# Changing an antibody Fv against a TUDOR domain protein

The target is the hypervirulence associated protein TUDOR domain-containing protein from Pirellulales.

Target sequence: MSNKYREGQQVKWKWGAGYGHGEVKSRFDRKVTRRIDGQEVTRDGSKENPAYYVTVEDANNVLKLGSELESDA

Starting Fv, numbered sequentially along each chain: VH: EVQLVESGAEVKKPGSSVKVSCMASGGSFRNTYYSWVRQAPGQGLEWMGGIFPYHGTTNYAQKFQGRVTITADASTSTVYMELSSLRSEDTAVYYCARQGSAGSPYDDNNGLVVWGQGTTVTVSS VL: QSALTQPASLSGSPGQSITISCSGSSSDVELLKSISWYQQHPGKAPKLIIYDVSKRPSGVSDRLSGSKSGTTASLTISGLQAEDEADYYCSSLLDPPRYVFGGGTKLTVL

The predicted pose of the binder on its target:
Amino acid sequence: MSNKYREGQQVKWKWGAGYGHGEVKSRFDRKVTRRIDGQEVTRDGSKENPAYYVTVEDANNVLKLGSELESDA
Amino acid sequence: EVQLVESGAEVKKPGSSVKVSCMASGGSFRNTYYSWVRQAPGQGLEWMGGIFPYHGTTNYAQKFQGRVTITADASTSTVYMELSSLRSEDTAVYYCARQGSAGSPYDDNNGLVVWGQGTTVTVSS
Amino acid sequence: QSALTQPASLSGSPGQSITISCSGSSSDVELLKSISWYQQHPGKAPKLIIYDVSKRPSGVSDRLSGSKSGTTASLTISGLQAEDEADYYCSSLLDPPRYVFGGGTKLTVL
């Protein structure tokens, strides 16, 4: 199972009653922290399991590891 | 800030239908699950059904299967609930409610975080 | 009929702790995986007070706590105050996505 995604790729993640949906904006092969909705969010990205900054339509973006994502194409 | 604004109170006759609207603002419309929950006078909360506007997929409680239709219109950010073949026991406050946005920095979206103020539907002859 | 069973009413005195139970069937362990709790004062919409069994939304007092054991989820209110007098509902999210509400518990503070 791939944990790797390209910039612009449509992705989804398990969330609430179903899935959240978004588009990959950035990849980080390292620990990364972003301020999202006034709070610091951290993911321990690596080359084997990168962190991704994902844009979400009309909402705050999310920070997810590749292992938390699935392709949505 | 996410808000849900419901349509106004309705008085209906038995056998007719009612369609309640729920307009969302302040967050992603498509990337969340909307539910309709009703409460008859002096009674508990009763889930009727829900919709995930991203796919248009609906789920209904068995009790309401065949009488309830839930739809979404992304162009107006509005969710609708239509209940047909109304009876006096359908007199209730009808709430729309939703989970948090999929863009939340936290993964807590299993509760109904945002609620409308409710729409009173009265079914009487 | 609700698949989640709550006592219809409970009462307590100011300053006491009380626990509201929410029991599911032993044959449906998924029912308690994602329990939420709602507080509803008269004439108001319900308010989410506990999610994912034990987590509190921002702005909810730490006097309210949630837990789960076996087929029973519990909401505990410590240091009971007059404003805690309300109806309380447990709820579960099932897959495919459906919410189930408990029958509700009327809490009276005497």

All structures and binding effects here are computed predictions, not experimental measurements.

## VH Tyr33 to Ser

Serine in place of VH Tyr33 is predicted to impair binding, so the starting design remains the reference. This CDR-H1 tyrosine rests against target Ala17, a contact serine may be too small to keep. The variant has no reliable pose to confirm that.

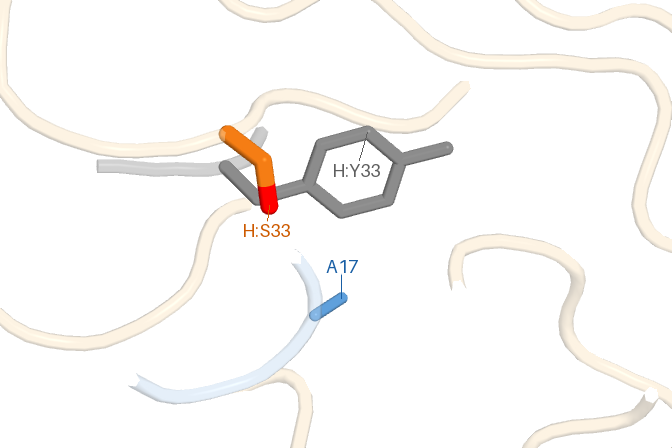
Serine (orange) in place of VH Tyr33 (gray), with target Ala17 (blue). The close-ups each come from a single predicted structure, whose polar contacts are dashed; a bond that most other predictions lack is treated as absent in the text.

## VH Gly27 to Asp, Tyr54 to Lys and Tyr106 to Phe

Aspartate, lysine and phenylalanine in place of VH Gly27, Tyr54 and Tyr106 together impair predicted binding. In the reference, VH Gly27 grazes target Asp58, VH Tyr54 lies against target His21, and VH Tyr106 hydrogen-bonds to target Gln39. Losing a ring or a hydroxyl could matter, but the new pose is uncertain and no single change can be blamed.

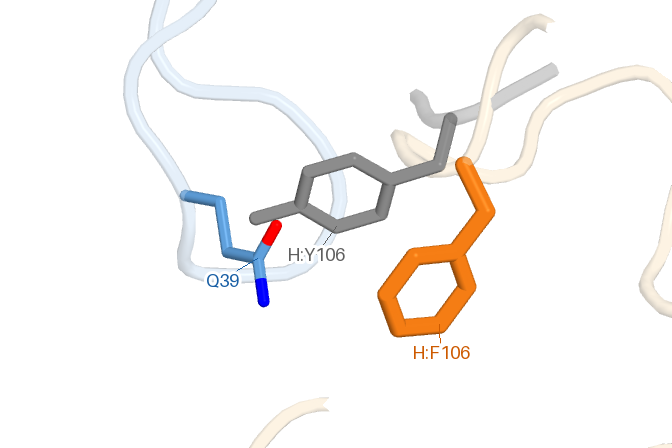
Phenylalanine in place of VH Tyr106, with target Gln39.

## VH Asn109 to Val

Valine in place of VH Asn109 leaves predicted binding about the same and is not kept. Neither residue steadily touches the target. Elsewhere in CDR-H3, contacts with target Trp13 and Asn60 appear without evident benefit.

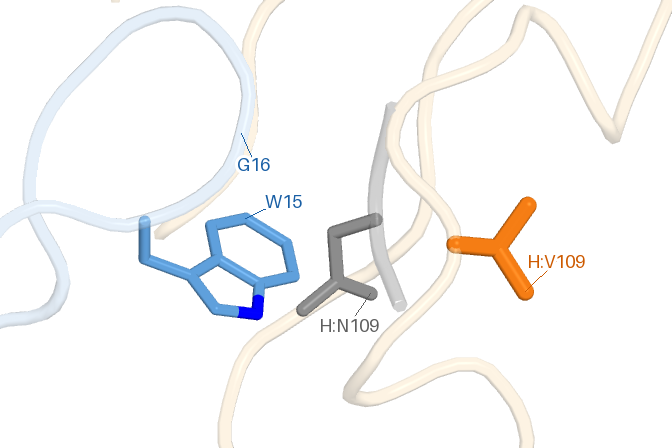
Valine in place of VH Asn109, with target Trp15 and Gly16.

## VH Phe52 to Asp and Ala102 to Pro, VL Asp95 to Asn

This variant has aspartate and proline in place of VH Phe52 and Ala102, and asparagine in place of VL Asp95. It is predicted to improve binding and becomes the reference.

The proline keeps alanine's contact with target Trp15, adds target Gly20, and may stiffen CDR-H3. VH Asp52 only brushes target His21, where phenylalanine packed, and VL position 95 has no steady contact either way. VH Asp108 now engages target Trp15 and Gly16, while VL Tyr99 meets target Ala17. The credit belongs to the set.

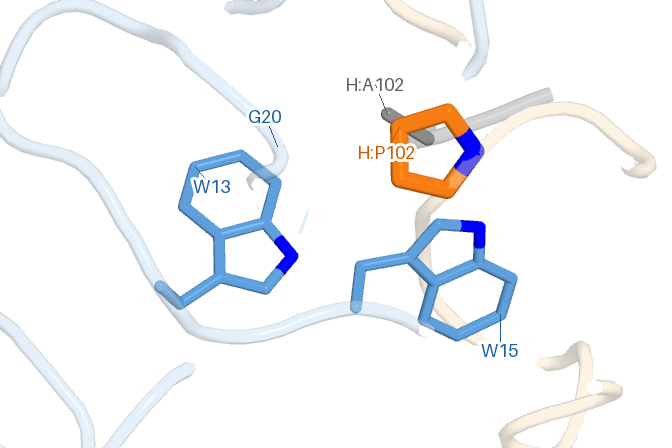
Proline in place of VH Pro102's predecessor alanine, with target Trp13, Trp15 and Gly20.

## VH Pro105 to Leu

With leucine in place of VH Pro105, predicted binding is essentially unchanged, and proline stays. It sits against target Ile36, Asp37 and Gln39, whereas leucine only skims Asp37. Other CDR-H3 contacts also disappear, so the contacts do not explain this tolerance.

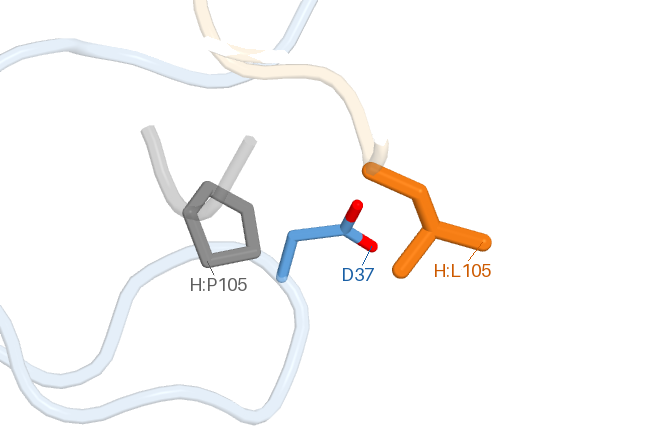
Leucine in place of VH Pro105, with target Asp37 and the old binder overlaid on the new pose.

## VH Asn31 to Asp, Tyr54 to Leu and Gly100 to Asp

Aspartates in place of VH Asn31 and Gly100, with leucine in place of VH Tyr54, are predicted to impair binding sharply. In the reference, VH Asn31 and Tyr54 both press against target His21, with the asparagine hydrogen-bonding to its backbone, and VH Gly100 grazes target Trp15. New negative charges or the missing ring might be responsible, but the variant cannot be placed reliably.

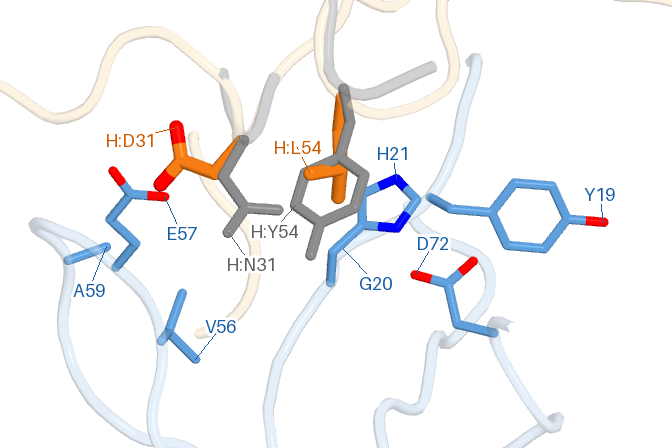
Aspartate and leucine in place of VH Asn31 and Tyr54, overlaid on the earlier pose, with target residues including His21, Glu57 and Asp72.

## VH His55 to Thr

Threonine in place of VH His55 makes little difference to predicted binding and is set aside. The histidine's hydrogen bond to target Asp72 goes, but its CDR-H2 neighbor VH Tyr54 forms one instead, perhaps compensating.

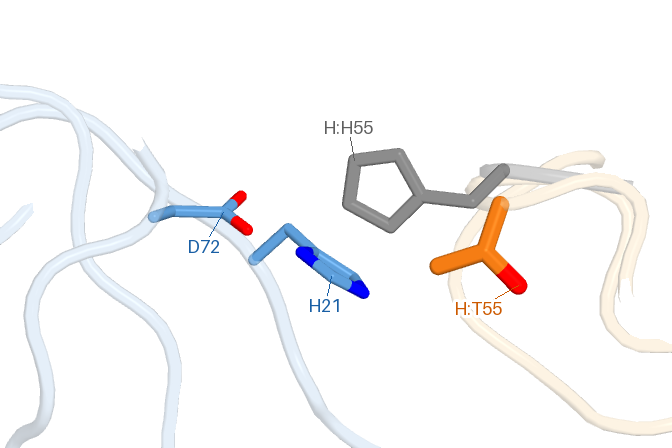
Threonine in place of VH His55, with target His21 and Asp72.

## VH Gln99 to Glu

Glutamate in place of VH Gln99 is predicted to improve binding and is carried forward. Both residues lie against target Gly16 and Ala17 and hydrogen-bond to the latter's backbone, so local contacts do not explain the gain. Farther along CDR-H3, VH Asp107 gains a possibly helpful salt bridge to target Arg43, although other contacts are lost.

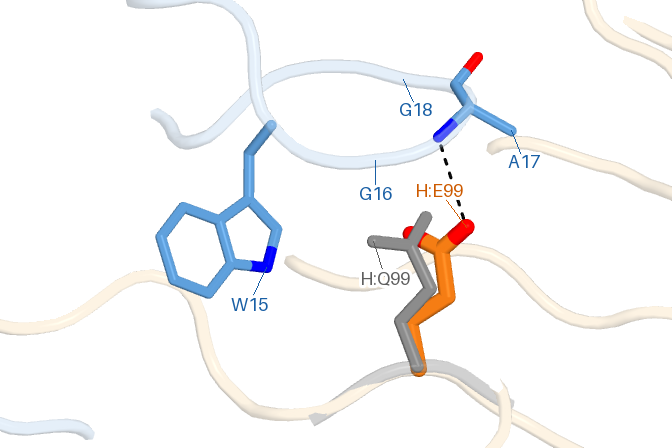
Glutamate in place of VH Gln99, with target Trp15 through Gly18.

## VH Tyr34 to Phe, His55 to Tyr, Gly100 to Ser and Asn109 to Gly

Here phenylalanine, tyrosine, serine and glycine stand in place of VH Tyr34, His55, Gly100 and Asn109. Predicted binding improves, giving a new reference.

VH Tyr55 keeps the hydrogen bond to target Asp72, adds one to target Lys12 and leans on target His21. Its larger ring and its hydroxyl, which can both donate and accept hydrogen bonds, plausibly suit this patch. Contacts at the other changed positions stay as they were. Elsewhere, VH Tyr54 bonds to target Asp72 and VH Asp108 to target Gly16, while the salt bridge to target Arg43 disappears.

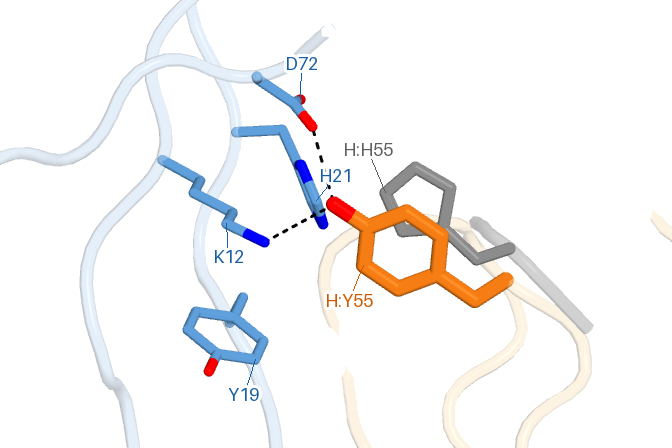
Tyrosine in place of VH His55, with target Lys12, Tyr19, His21 and Asp72.

## VH Tyr55 to His

Putting histidine back in place of VH Tyr55 leaves predicted binding about level, and tyrosine stays. Histidine still bonds to target Asp72, and new hydrogen bonds from VH Asp52 to target Tyr19 and His21 may offset what is lost. Tyrosine alone therefore seems not to account for the previous gain.

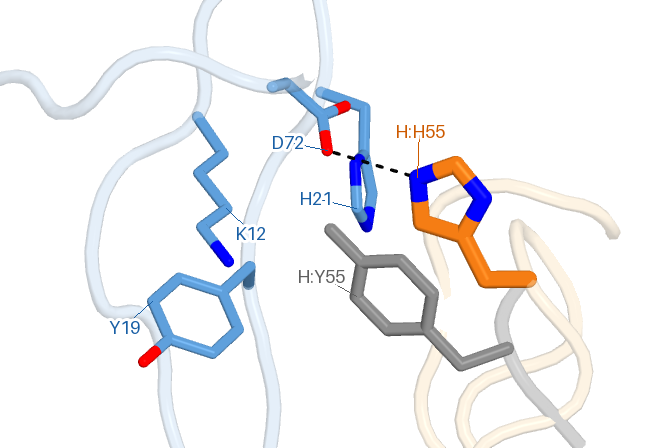
Histidine in place of VH Tyr55, with target Lys12, Tyr19, His21 and Asp72.

## VL Leu93 to Trp

Tryptophan in place of VL Leu93, in CDR-L3, is predicted to impair binding. Both residues touch target Gly16 and Ala17, so the contacts offer no explanation. The bulky ring may simply fit this loop less comfortably.

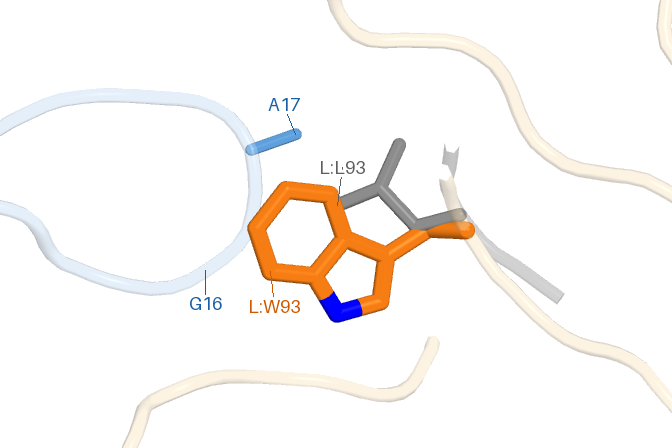
Tryptophan in place of VL Leu93, with target Gly16 and Ala17.

## VH Ser100 to Tyr, VL Leu93 to Glu and Pro97 to Thr

Tyrosine in place of VH Ser100, with glutamate and threonine in place of VL Leu93 and Pro97, greatly impairs predicted binding. Both VL positions let go of target Ala17, whose methyl group probably prefers nonpolar neighbors. The backbone hydrogen bonds from VH position 100 to target Trp15 and from VH Asp108 to target Gly16 also vanish. The salt bridge to target Arg43 returns without rescuing the variant.

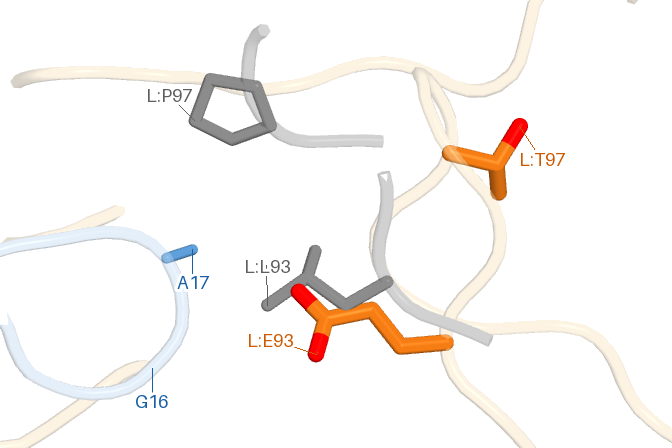
Glutamate and threonine in place of VL Leu93 and Pro97, with target Gly16 and Ala17.

## VH Asn31 to Lys, Tyr106 to Ser and Asp107 to Ser, VL Leu93 to Val

This variant puts lysine in place of VH Asn31, serines in place of VH Tyr106 and Asp107, and valine in place of VL Leu93. It is predicted to impair binding severely.

The lysine trades asparagine's hold on target His21 for a salt bridge to target Glu57, whose backbone loses its bond to VH Ser28. The shorter valine keeps target Ala17 but loses Gly16, and the serines make only glancing contacts. Any of these changes could contribute.

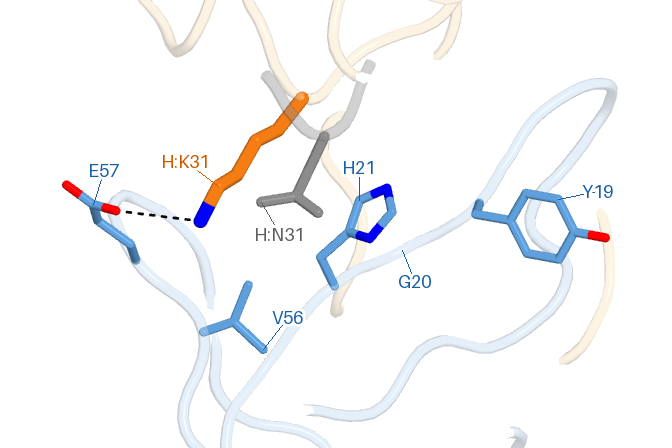
Lysine in place of VH Asn31, with target residues including His21 and Glu57.

## VH Glu99 to Gln

Restoring glutamine in place of VH Glu99 has little predicted effect on binding, so glutamate remains. Glutamine keeps the bond to the target Ala17 backbone and adds one to that of Trp15, while VH Asp108 loses its bond to target Gly16. Glutamate's earlier advantage apparently depends on the surrounding sequence.

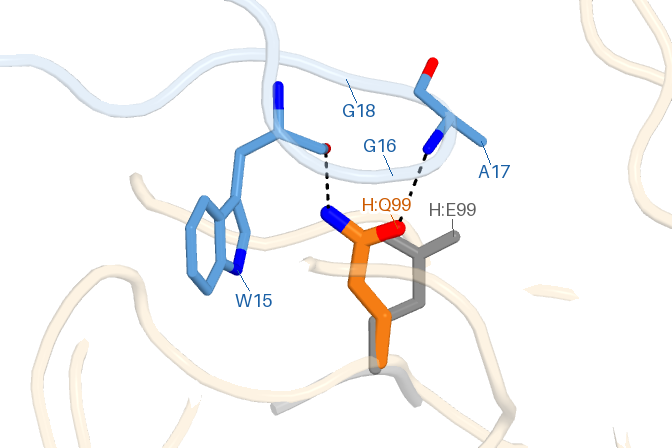
Glutamine in place of VH Glu99, with target Trp15 through Gly18.

## VH Ser101 to Asp

Aspartate in place of VH Ser101 is predicted to improve binding and joins the reference. Serine only brushes target Trp15 and Ala59, whereas aspartate settles against Ala59. No salt bridge appears, so the longer side chain may help through closer packing.

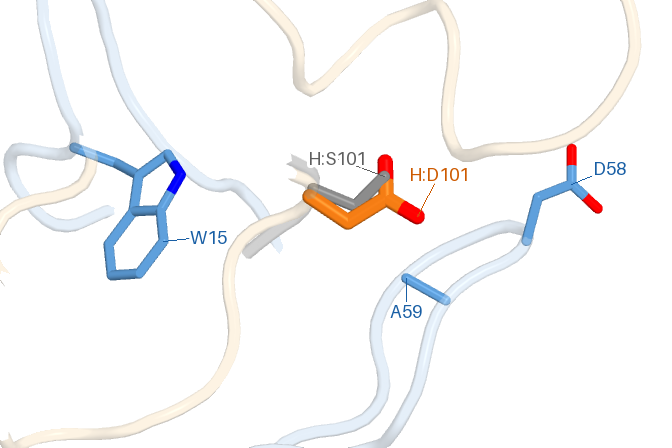
Aspartate in place of VH Ser101, with target Trp15, Asp58 and Ala59.

## VH Tyr33 to Leu

With leucine in place of VH Tyr33, predicted binding is strongly impaired. Leucine still meets target Ala17, though VH Tyr55 loses its bond to target Lys12. That hardly explains so large an effect, but together with the serine result it suggests that tyrosine's broad ring matters here.

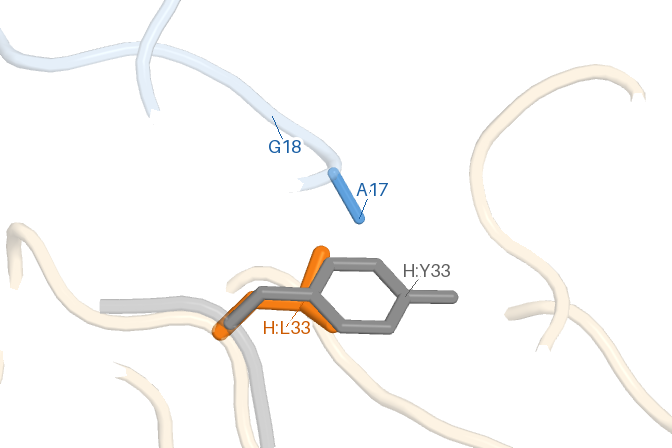
Leucine in place of VH Tyr33, with target Ala17 and Gly18.

## VH Glu99 to Met, Tyr106 to His and Asp108 to Trp

Methionine, histidine and tryptophan in place of VH Glu99, Tyr106 and Asp108 are predicted to impair binding. These positions lose their hydrogen bonds to the target backbone at Ala17, Thr42 and Gly16, respectively. Methionine lies along target Trp15 through Ala17, but packing seemingly cannot make up for the lost polar contacts.

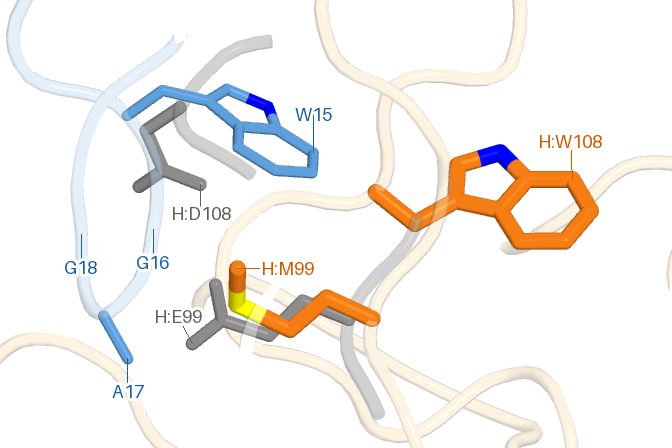
Methionine and tryptophan in place of VH Glu99 and Asp108, with target Trp15 through Gly18.

## The final design and what the target wants

The best design is the reference that gains VH Asp101, and it is predicted to bind far better than the start. It also carries VH Phe34, Asp52, Tyr55, Glu99, Ser100, Pro102 and Gly109, plus VL Asn95.

Final sequence: VH: EVQLVESGAEVKKPGSSVKVSCMASGGSFRNTYFSWVRQAPGQGLEWMGGIDPYYGTTNYAQKFQGRVTITADASTSTVYMELSSLRSEDTAVYYCARESDPGSPYDDGNGLVVWGQGTTVTVSS VL: QSALTQPASLSGSPGQSITISCSGSSSDVELLKSISWYQQHPGKAPKLIIYDVSKRPSGVSDRLSGSKSGTTASLTISGLQAEDEADYYCSSLLNPPRYVFGGGTKLTVL

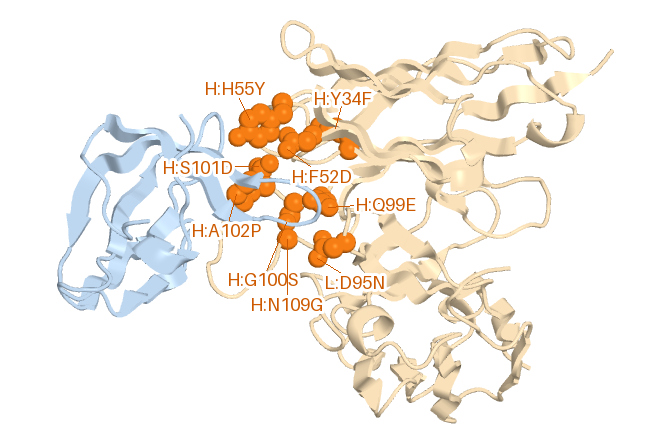
The final complex, with the target pale blue, the binder pale orange and changed side chains as orange spheres.

The predictions favor a binder that surrounds the target loop from Trp15 to Ala17. That means tyrosine at VH 33, moderately sized nonpolar residues such as VL Leu93 and Pro97, and hydrogen bonds from glutamate or glutamine at VH 99 and the backbone at VH 100 and 108. Nearby, they favor VH Asp101 against target Ala59, while VH Pro102, never tested alone, covers target Trp13, Trp15 and Gly20.

Around target His21, the favored design keeps VH Asn31 and Tyr54, with tyrosine or histidine at VH 55 reaching target Asp72. VH Ser28 and Arg30 hold target Glu57 but are never varied.

The predictions argue against serine or leucine at VH 33 and tryptophan at VL 93. They also disfavor combinations that give up the target His21 contacts or the backbone hydrogen bonds, even when a new salt bridge or extra packing comes in exchange.